# A nanobody against N-(5'-phosphoribosyl)anthranilate isomerase

The target is N-(5'-phosphoribosyl)anthranilate isomerase from Xylella fastidiosa.

Target sequence: MNIPPYRTRIKFCGMTRVGDVRLASELGVDAVGLIFASGSSRLLTVSAACAIRRTVAPMVNVVALFQNNSADEIHTVVRTVRPTLLQFHGKEEDAFCRTFNVPYLKAIPMAGAEAKRICTRTLYLKYPNAAGFIFDSHLKGGTGQTFDWSRLPIDLHHPFLLAGGITPENVFDAIAATVPWGVDVSSGIELQPGIKDGDKMRQFVEEVRRADGRRQFGVA

Starting nanobody, numbered sequentially along the chain: EVQLVESGGGLVQPGGSLRLSCAASGFTFSNRDVIGWVRRAPGKGEELVARISRGYDHTSYADSVKGRFTISADISKNTAYLQMNSLRVEDTAVYYCARYHVDFGSPEYGTVYWGQGTLVTVSS

A model of the two together, with the target as the first chain:
């Protein structure tokens, strides 16, 4: 009768306000991201992150995002904010990422000529303890071009999330092209950096659900 | 035994056309598959040329072949195709068919099947 359910997971990253996190929870997202990378316009203090953490609904993952942070900084966040997942965006190696005893996601930039040479098997050898990967599919070989989904390897067989330039307007196509485990959005649902737009948040979730419902039945 | 078998390669002049086929045996293509064509040219790495996401009827192409190549699949014949028009010398390569199963709940999830390849030579 029906095809098996296919449900794309949703991560809203760069959350800075309790009200935005509360809405994300009500909309049924799978994860919220809290950023501790010092160069980010969405950077949180531990105090602000704790306030946000207390409002996250049960069964929603809290992902703490780091970029080359010191081990001491990461330990502090783990002990006080108690994220359910870590996300590493820098040059961190597997041995470092696994020392905190929290499952981790590794972000892989897919922009530029070097991205075309990324071999999926090499990534799994390099990060054998990663719980999954976030592929930043930002096309921009720097010029505001539309999203180019052809940059993803065809042979992914472990959970991956698609990130980079995703918006309510293009997320349906991103899902249709790459069929990811999940999608990760930040600026595409914002009024301004760190301030989410409730209408865009709702629209984003609606478009993901529409893609899930559009999946065609095949002969099987 | 699970197999993908490519056919339809050969020698063709620039400007010509070829149609590659990728026949599946030991399993049936479904709307839960992503099927792709990858080529390896002499002295170069692998390039994903075309991809079709069967569940969404979504196709995508490398910039180098857009407008010239068309990927399709015929589930009733258990076969995927790559129609190659306006061929150029730089399209000379071994072409491989690949299939990736995207239904996470399936025991086949994450399984990638590759064919053995078919040679396409574009030469005057």
């Amino acid at each position: 009768m029906n095809i098996p359910p296919y449900r794309t997971r949703i991560k809203f990253c760069g959350m800075t306000r309790v009200g935005d996190v509360r809405l994300a929870s009500e909309l049924g997202v799978d994860a919220v991201g809290l950023i501790f990378a010092s160069g980010s316009s969405r950077l949180l203090t531990v105090s602000a992150a704790c306030a946000i953490r207390r409002t996250v609904a049960p069964m929603v993952n809290v992902v703490a995002l780091f970029q080359n942070n010191s081990a001491d900084e990461i330990h502090t966040v783990v002990r006080t904010v108690r994220p359910t997942l870590l996300q590493f965006h820098g040059k961190e190696e597997d041995a470092f990422c696994r020392t905190f005893n929290v499952p981790y996601l590794k972000a892989i930039p897919m922009a530029g000529a070097e991205a075309k040479r990324i071999c999926t098997r090499t990534l799994y050898l390099k990060y054998p303890n990663a719980a999954g990967f976030i592929f930043d599919s930002h096309l921009k070989g720097g010029t505001g071009q539309t999203f180019d989904w052809s940059r993803l390897p065809i042979d992914l067989h472990h959970p991956f999330l698609l990130a980079g330039g995703i918006t309510p307007e293009n997320v349906f196509d991103a899902i249709a092209a790459t069929v990811p485990w999940g999608v990760d959005v930040s600026s595409g649902i914002e009024l301004q950096p760190g301030i989410k737009d409730g209408d865009k948040m709702r629209q984003f979730v609606e478009e993901v659900r529409r893609a899930d419902g559009r999946r065609q039945f095949g002969v099987a | 035994e699970v197999q993908l078998v490519e056919s339809g390669g050969g020698l063709v002049q620039p400007g010509g056309s070829l149609r590659l086929s990728c026949a599946a045996s030991g399993f049936t293509f479904s709307n839960r598959d992503v099927i792709g064509w990858v080529r390896r040219a002499p002295g170069k790495g692998e390039e994903l040329v075309a991809r079709i996401s069967r569940g969404y009827d979504h196709t995508s192409y490398a910039d180098s072949v857009k407008g010239r190549f068309t990927i399709s699949a015929d589930i009733s014949k258990n076969t995927a195709y790559l129609q190659m028009n306006s061929l150029r010398v730089e399209d000379t390569a071994v072409y491989y068919c690949a299939r990736y199963h995207v239904d996470f709940g399936s025991p086949e999830y994450g399984t990638v099947y590759w064919g053995q390849g078919t040679l396409v030579t574009v030469s005057s």

All structures and binding effects here are computed estimates that experiments would have to confirm.

## The CDR1 and CDR2 loops

The first mutant changes binder threonine 28 to alanine and serine 53 to tyrosine, and it is predicted to be a looser binder than the starting design. Thr28 in CDR1 has no lasting contact with the target, whereas Ser53 in CDR2 hydrogen-bonds to the backbone of target Ala176. The mutant cannot be placed reliably, and this pair alone cannot tell us which mutation is responsible.

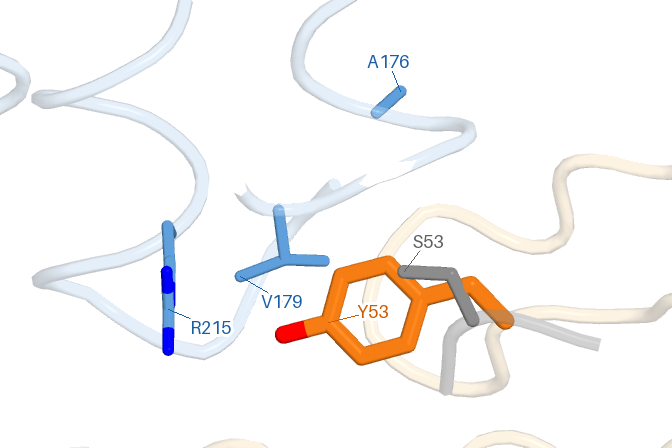
Serine 53 to tyrosine near target Ala176, Val179 and Arg215, with the old side chain gray, the new one orange and target residues blue. The close-ups each come from a single predicted structure, whose polar contacts are dashed; only those that persist from model to model count as bonds in the text.

The mutant with only serine 53 to tyrosine is also predicted to lose affinity. Its binding position is again uncertain, so this mutation suffices to do harm. A large ring probably cannot fit where the small serine hydroxyl reaches the target backbone.

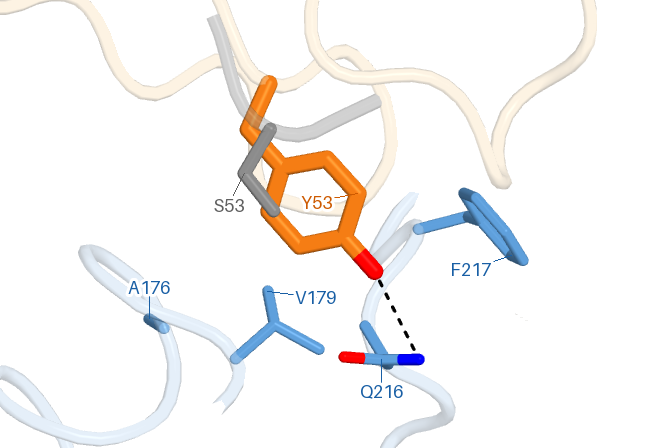
Serine 53 to tyrosine near target Ala176, Val179, Gln216 and Phe217.

With binder arginine 54 changed to tyrosine, the modelled complex appears less stable than the starting one. Arg54 has no consistent partner and the mutant has no dependable placement, so contacts do not explain the loss.

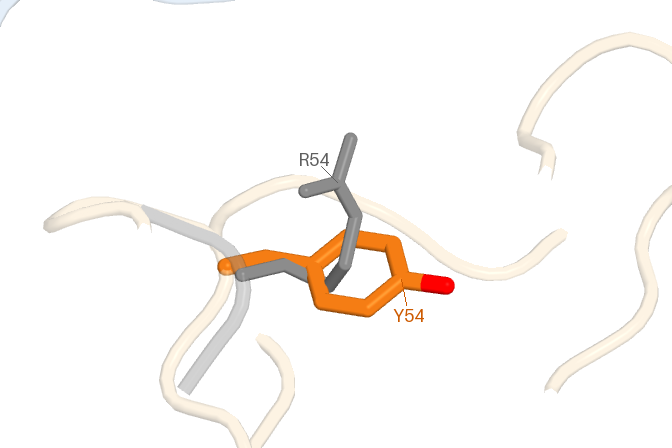
Arginine 54 to tyrosine, with no target residue close enough to draw.

Given arginine 32 to asparagine in CDR1, the mutant is expected to far surpass the starting design in binding. Arg32 sits near target Arg215, bringing positive charges together. Neutral Asn32 only brushes target Arg215, Phe217 and Gly218, so relief of repulsion is the likely benefit. Elsewhere, binder Ser30 now rests against target Val219, binder Asn31 gains a backbone-to-backbone hydrogen bond with target Gly218, and binder Asp63 is no longer near the like-charged target Asp148. This becomes the best design so far.

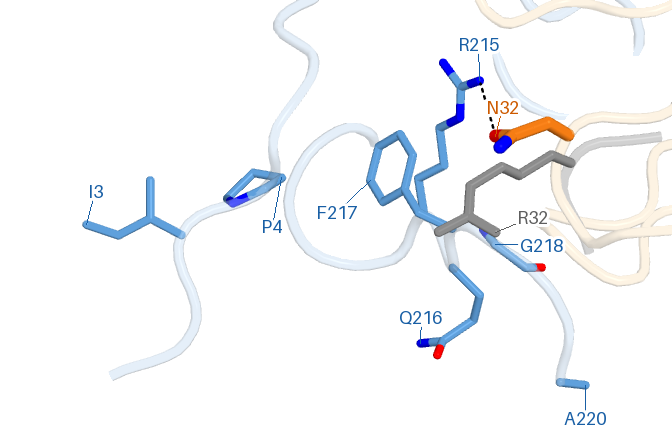
Arginine 32 to asparagine near target Arg215, Phe217 and Gly218.

If the binder has tyrosine 56 changed to methionine, the complex is predicted to be far less stable. This CDR2 tyrosine lies against target Ile175, Ala176, Val179, Ala211 and Arg215, and hydrogen-bonds to the Ala211 backbone. The mutant finds no convincing position. Methionine is hydrophobic too, but this largely helical surface seems to need the broad ring, its hydroxyl, or both.

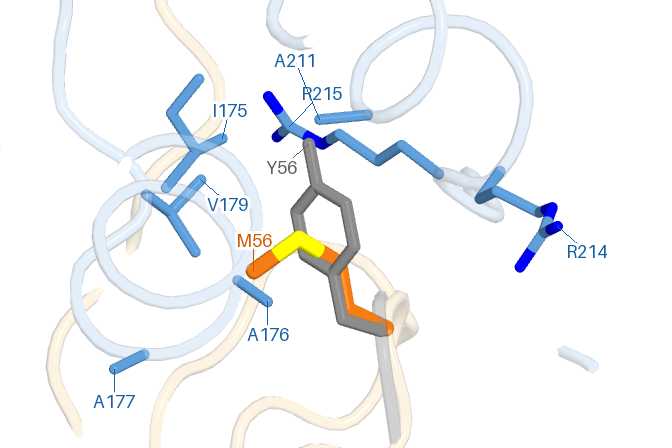
Tyrosine 56 to methionine, laid onto the earlier design's pose, near target Ala176, Ala211 and Arg215.

Next come binder asparagine 32 to threonine and tyrosine 56 to alanine, giving a much looser predicted binder than the best design so far. No reliable complex emerges. Asn32 makes only glancing contacts, so the missing tyrosine ring is the likelier cause, though neither mutation is tested alone.

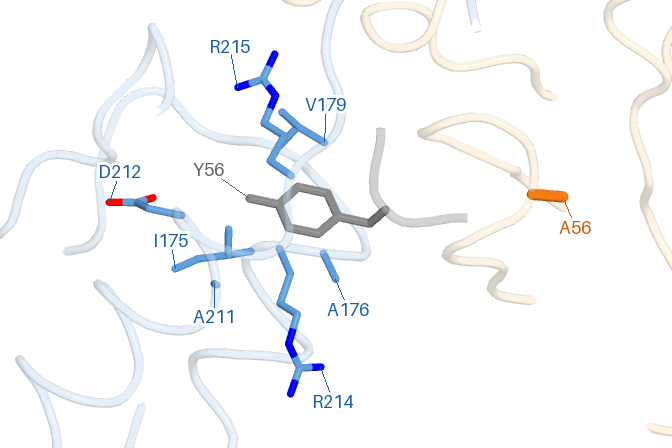
Tyrosine 56 to alanine, laid onto the earlier design's pose, near target Ile175, Ala211 and Arg215.

## CDR3 and the neighboring loops

The valine 102 to methionine mutant is predicted to lose much of its affinity. Val102 in CDR3 sits against target Val179, and with methionine the binding arrangement becomes uncertain. The spot may have room for a short, branched side chain but not a longer one.

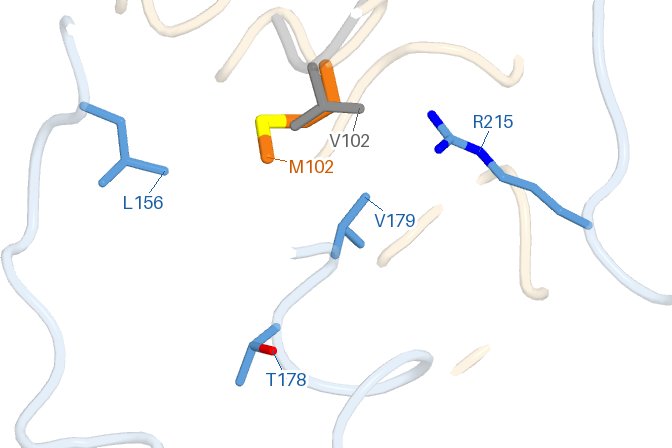
Valine 102 to methionine near target Leu156, Thr178 and Val179.

Carrying asparagine 31 to arginine in CDR1, the modelled complex appears more stable than that of the best design so far. Both residues lie along target Gln216, Phe217 and Gly218 and pair backbones with Gly218. Arginine gives up the other hydrogen bond to Gly218 and forms one to Gln216, which its longer reach may favor. The mutation is carried forward.

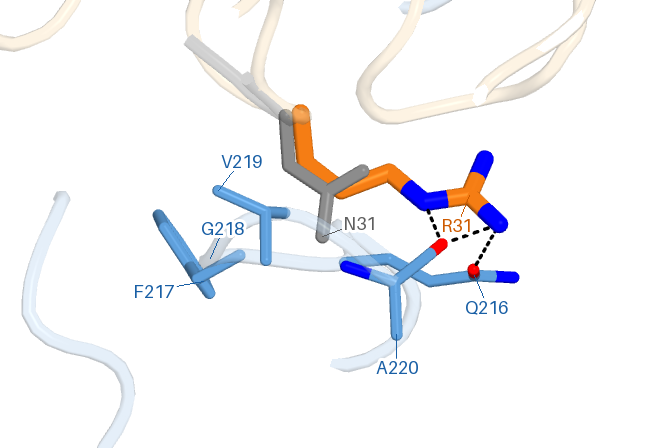
Asparagine 31 to arginine near target Gln216, Phe217 and Gly218.

Given glycine 110 to alanine in CDR3, the mutant is expected to fall far short of the best design so far. Either residue merely grazes target Leu156 and His157, so local contacts offer no explanation. Farther away, binder Arg31 and Gly55 lose their hydrogen bonds with target Gln216, while binder Arg31 and Tyr109 gain bonds to the backbones of target Arg215 and Trp181, respectively. In this sequence, the added methyl may alter how the loops sit.

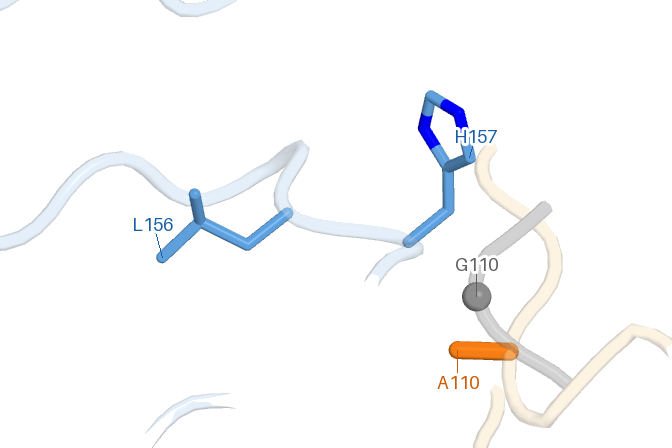
Glycine 110 to alanine near target Leu156 and His157.

Assuming the binder acquires arginine 54 to leucine, the complex is computed to be less stable. Arg54 now just reaches target Ala220, while leucine has no persistent contact. Since tyrosine also does worse here, this CDR2 position may prefer a charged side chain, but the contacts give little evidence.

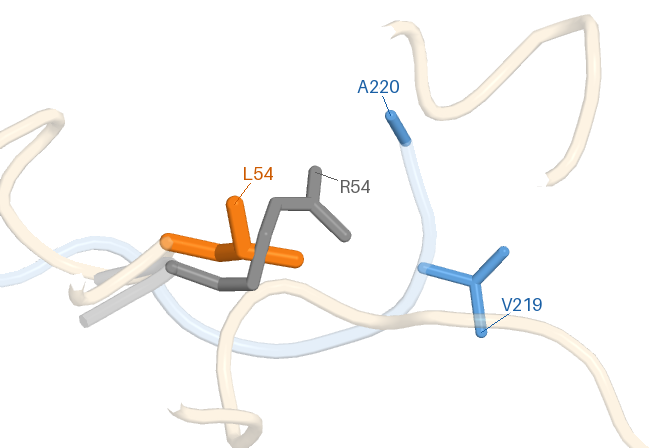
Arginine 54 to leucine near target Val219 and Ala220.

Changing binder serine 53 to lysine yields a far looser predicted binder than the best design so far. The hydroxyl that can bond to target Ala176 is gone, and no trustworthy placement remains. Lysine and tyrosine differ chemically but are both much larger than serine, which suggests limited space.

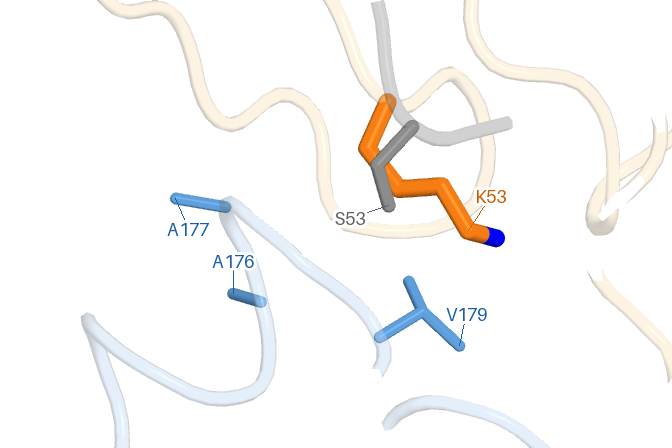
Serine 53 to lysine near target Ala176, Ala177 and Val179.

The mutant combining tyrosine 100 to arginine and glycine 110 to alanine, both in CDR3, is predicted to gain a great deal of affinity. Tyr100 leans on target Ile154 and Phe160, whereas Arg100 hydrogen-bonds to the backbones of target Ile154 and Thr178. Arginine's spread of donors suits backbone carbonyls. Ala110 now pairs its backbone with that of target His157.

The binder also shifts. Its Glu46 gains a backbone hydrogen bond to target Arg117, and its Arg51 bonds to the backbone of target Ala177. Binder Arg31 settles against target Arg215, losing its bond to Gln216 and its packing with Phe217 and Gly218. Because Ala110 alone is harmful, Arg100 makes the difference in its presence, but we cannot say how Arg100 would fare alone. Both mutations are carried forward.

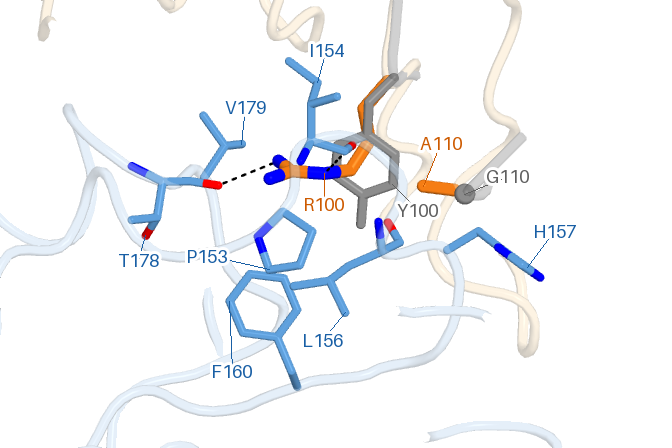
Tyrosine 100 to arginine and glycine 110 to alanine near target Ile154, His157, Phe160 and Thr178.

## Around target Ile154 and Ala176

Carrying valine 112 to tyrosine in CDR3, the modelled complex appears less stable than that of the best design so far. Tyrosine keeps valine's contact with target Asp155 and adds His157. However, binder Trp114 leaves target Ile154, binder Glu46 loses its bond to target Arg117, and binder Asp63 again approaches target Asp148. These costs plausibly outweigh the extra contact.

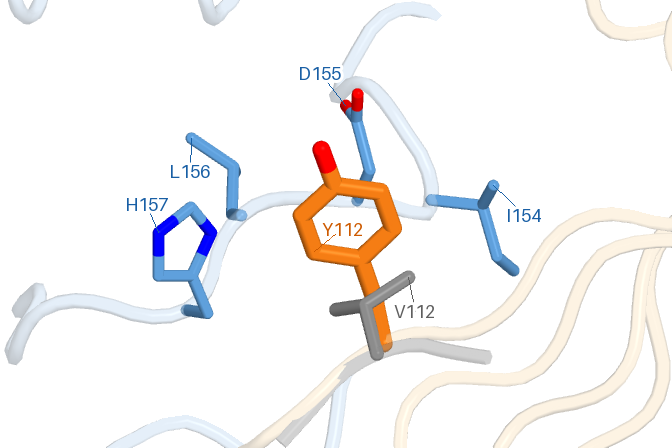
Valine 112 to tyrosine near target Ile154, Asp155 and His157.

Given histidine 58 to tyrosine in CDR2, the mutant is expected to roughly equal the best design so far in binding. Either ring covers target Ala176 and Ala177, which probably explains the tolerance, although binder Arg51 loses its bond to Ala177. His58 stays.

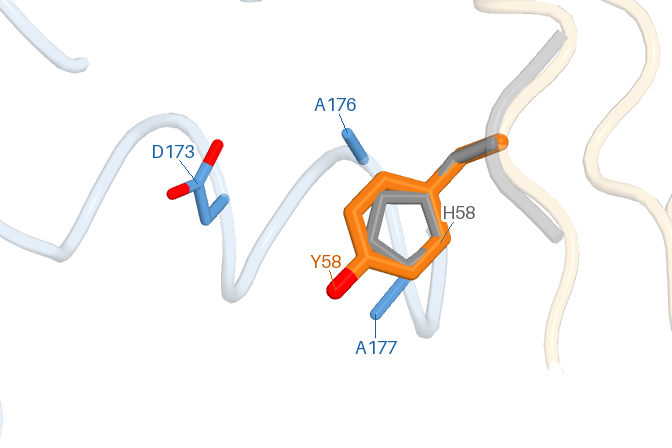
Histidine 58 to tyrosine near target Asp173, Ala176 and Ala177.

If the binder takes on valine 34 to tryptophan and glycine 55 to tryptophan, the complex is predicted to be far less stable. Val34 in CDR1 nestles against target Ile154 and Val179, while Gly55 in CDR2 skims target Arg214 and Arg215. The mutant cannot be positioned with confidence. Either bulky ring could crowd the interface, and their effects cannot be separated.

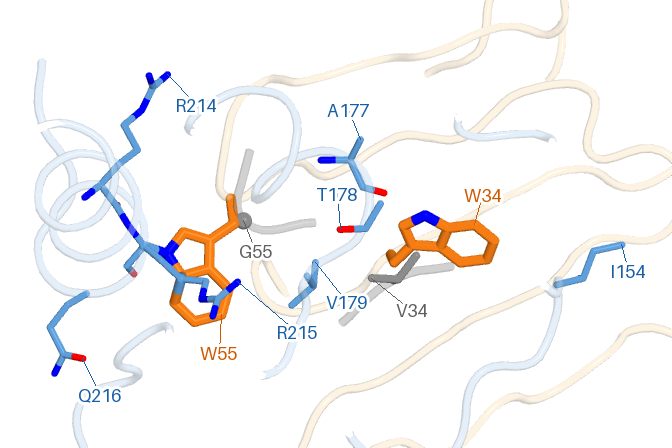
Valine 34 to tryptophan and glycine 55 to tryptophan near target Ile154, Val179, Arg214 and Arg215.

With alanine 98 to aspartate in CDR3, the result is a much looser predicted binder than the best design so far. Ala98 touches target Ile154, but aspartate holds no regular contact, probably because a carboxylate is poorly suited to a hydrophobic neighbor. Binder Val34 also loses target Ile154, and binder Arg31 and Arg51 lose contacts with target Arg215 and Ala177, respectively. New packing by binder Val38, Leu48 and Tyr56 apparently does not compensate.

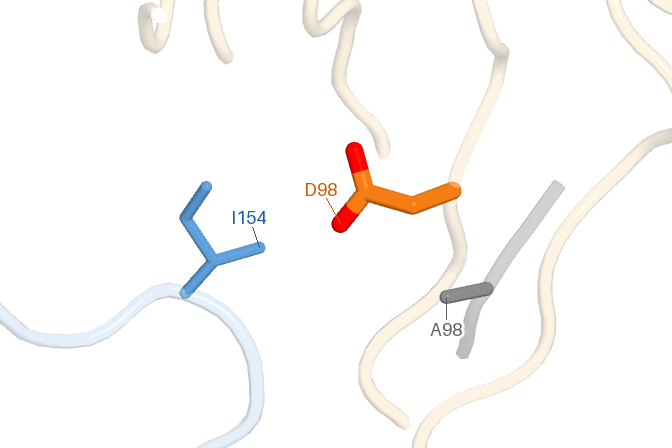
Alanine 98 to aspartate beside target Ile154.

## The whole interface

The best design overall carries asparagine 31 to arginine, arginine 32 to asparagine, tyrosine 100 to arginine and glycine 110 to alanine. Its interface is modelled with confidence, and it is predicted to bind far better than the start.

Final sequence: EVQLVESGGGLVQPGGSLRLSCAASGFTFSRNDVIGWVRRAPGKGEELVARISRGYDHTSYADSVKGRFTISADISKNTAYLQMNSLRVEDTAVYYCARRHVDFGSPEYATVYWGQGTLVTVSS

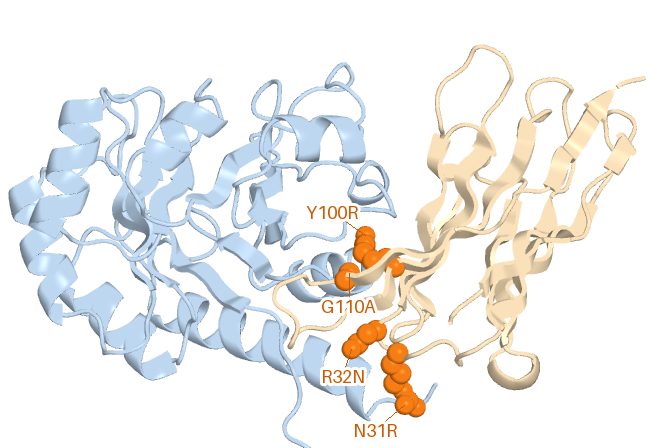
The final complex, with the target pale blue, the binder pale orange and side chains that differ from the start as orange spheres.

The predictions favor a binder that hydrogen-bonds to this target's backbone. Binder Arg100 reaches target Ile154 and Thr178, while binder Arg51, Ser53, Tyr56 and Ala110 engage target Ala177, Ala176, Ala211 and His157, respectively. Ala110 is favored only alongside Arg100. Near target Arg215, the preference is for neutral asparagine at binder position 32, even though arginine suits position 31.

Packing comes from compact hydrophobic side chains at binder positions 34, 98 and 102, facing target Ile154 and Val179, with tyrosine at binder position 56 and either histidine or tyrosine at 58. Binder Leu48, Phe104, Tyr109 and Trp114 also pack against the target, though no mutant tests them.

In the binder, the predictions argue against bulk at positions 53, 102 and 112, a positive charge at 32, a negative charge at 98, replacing Arg54 with leucine or tyrosine, and giving up the ring of Tyr56.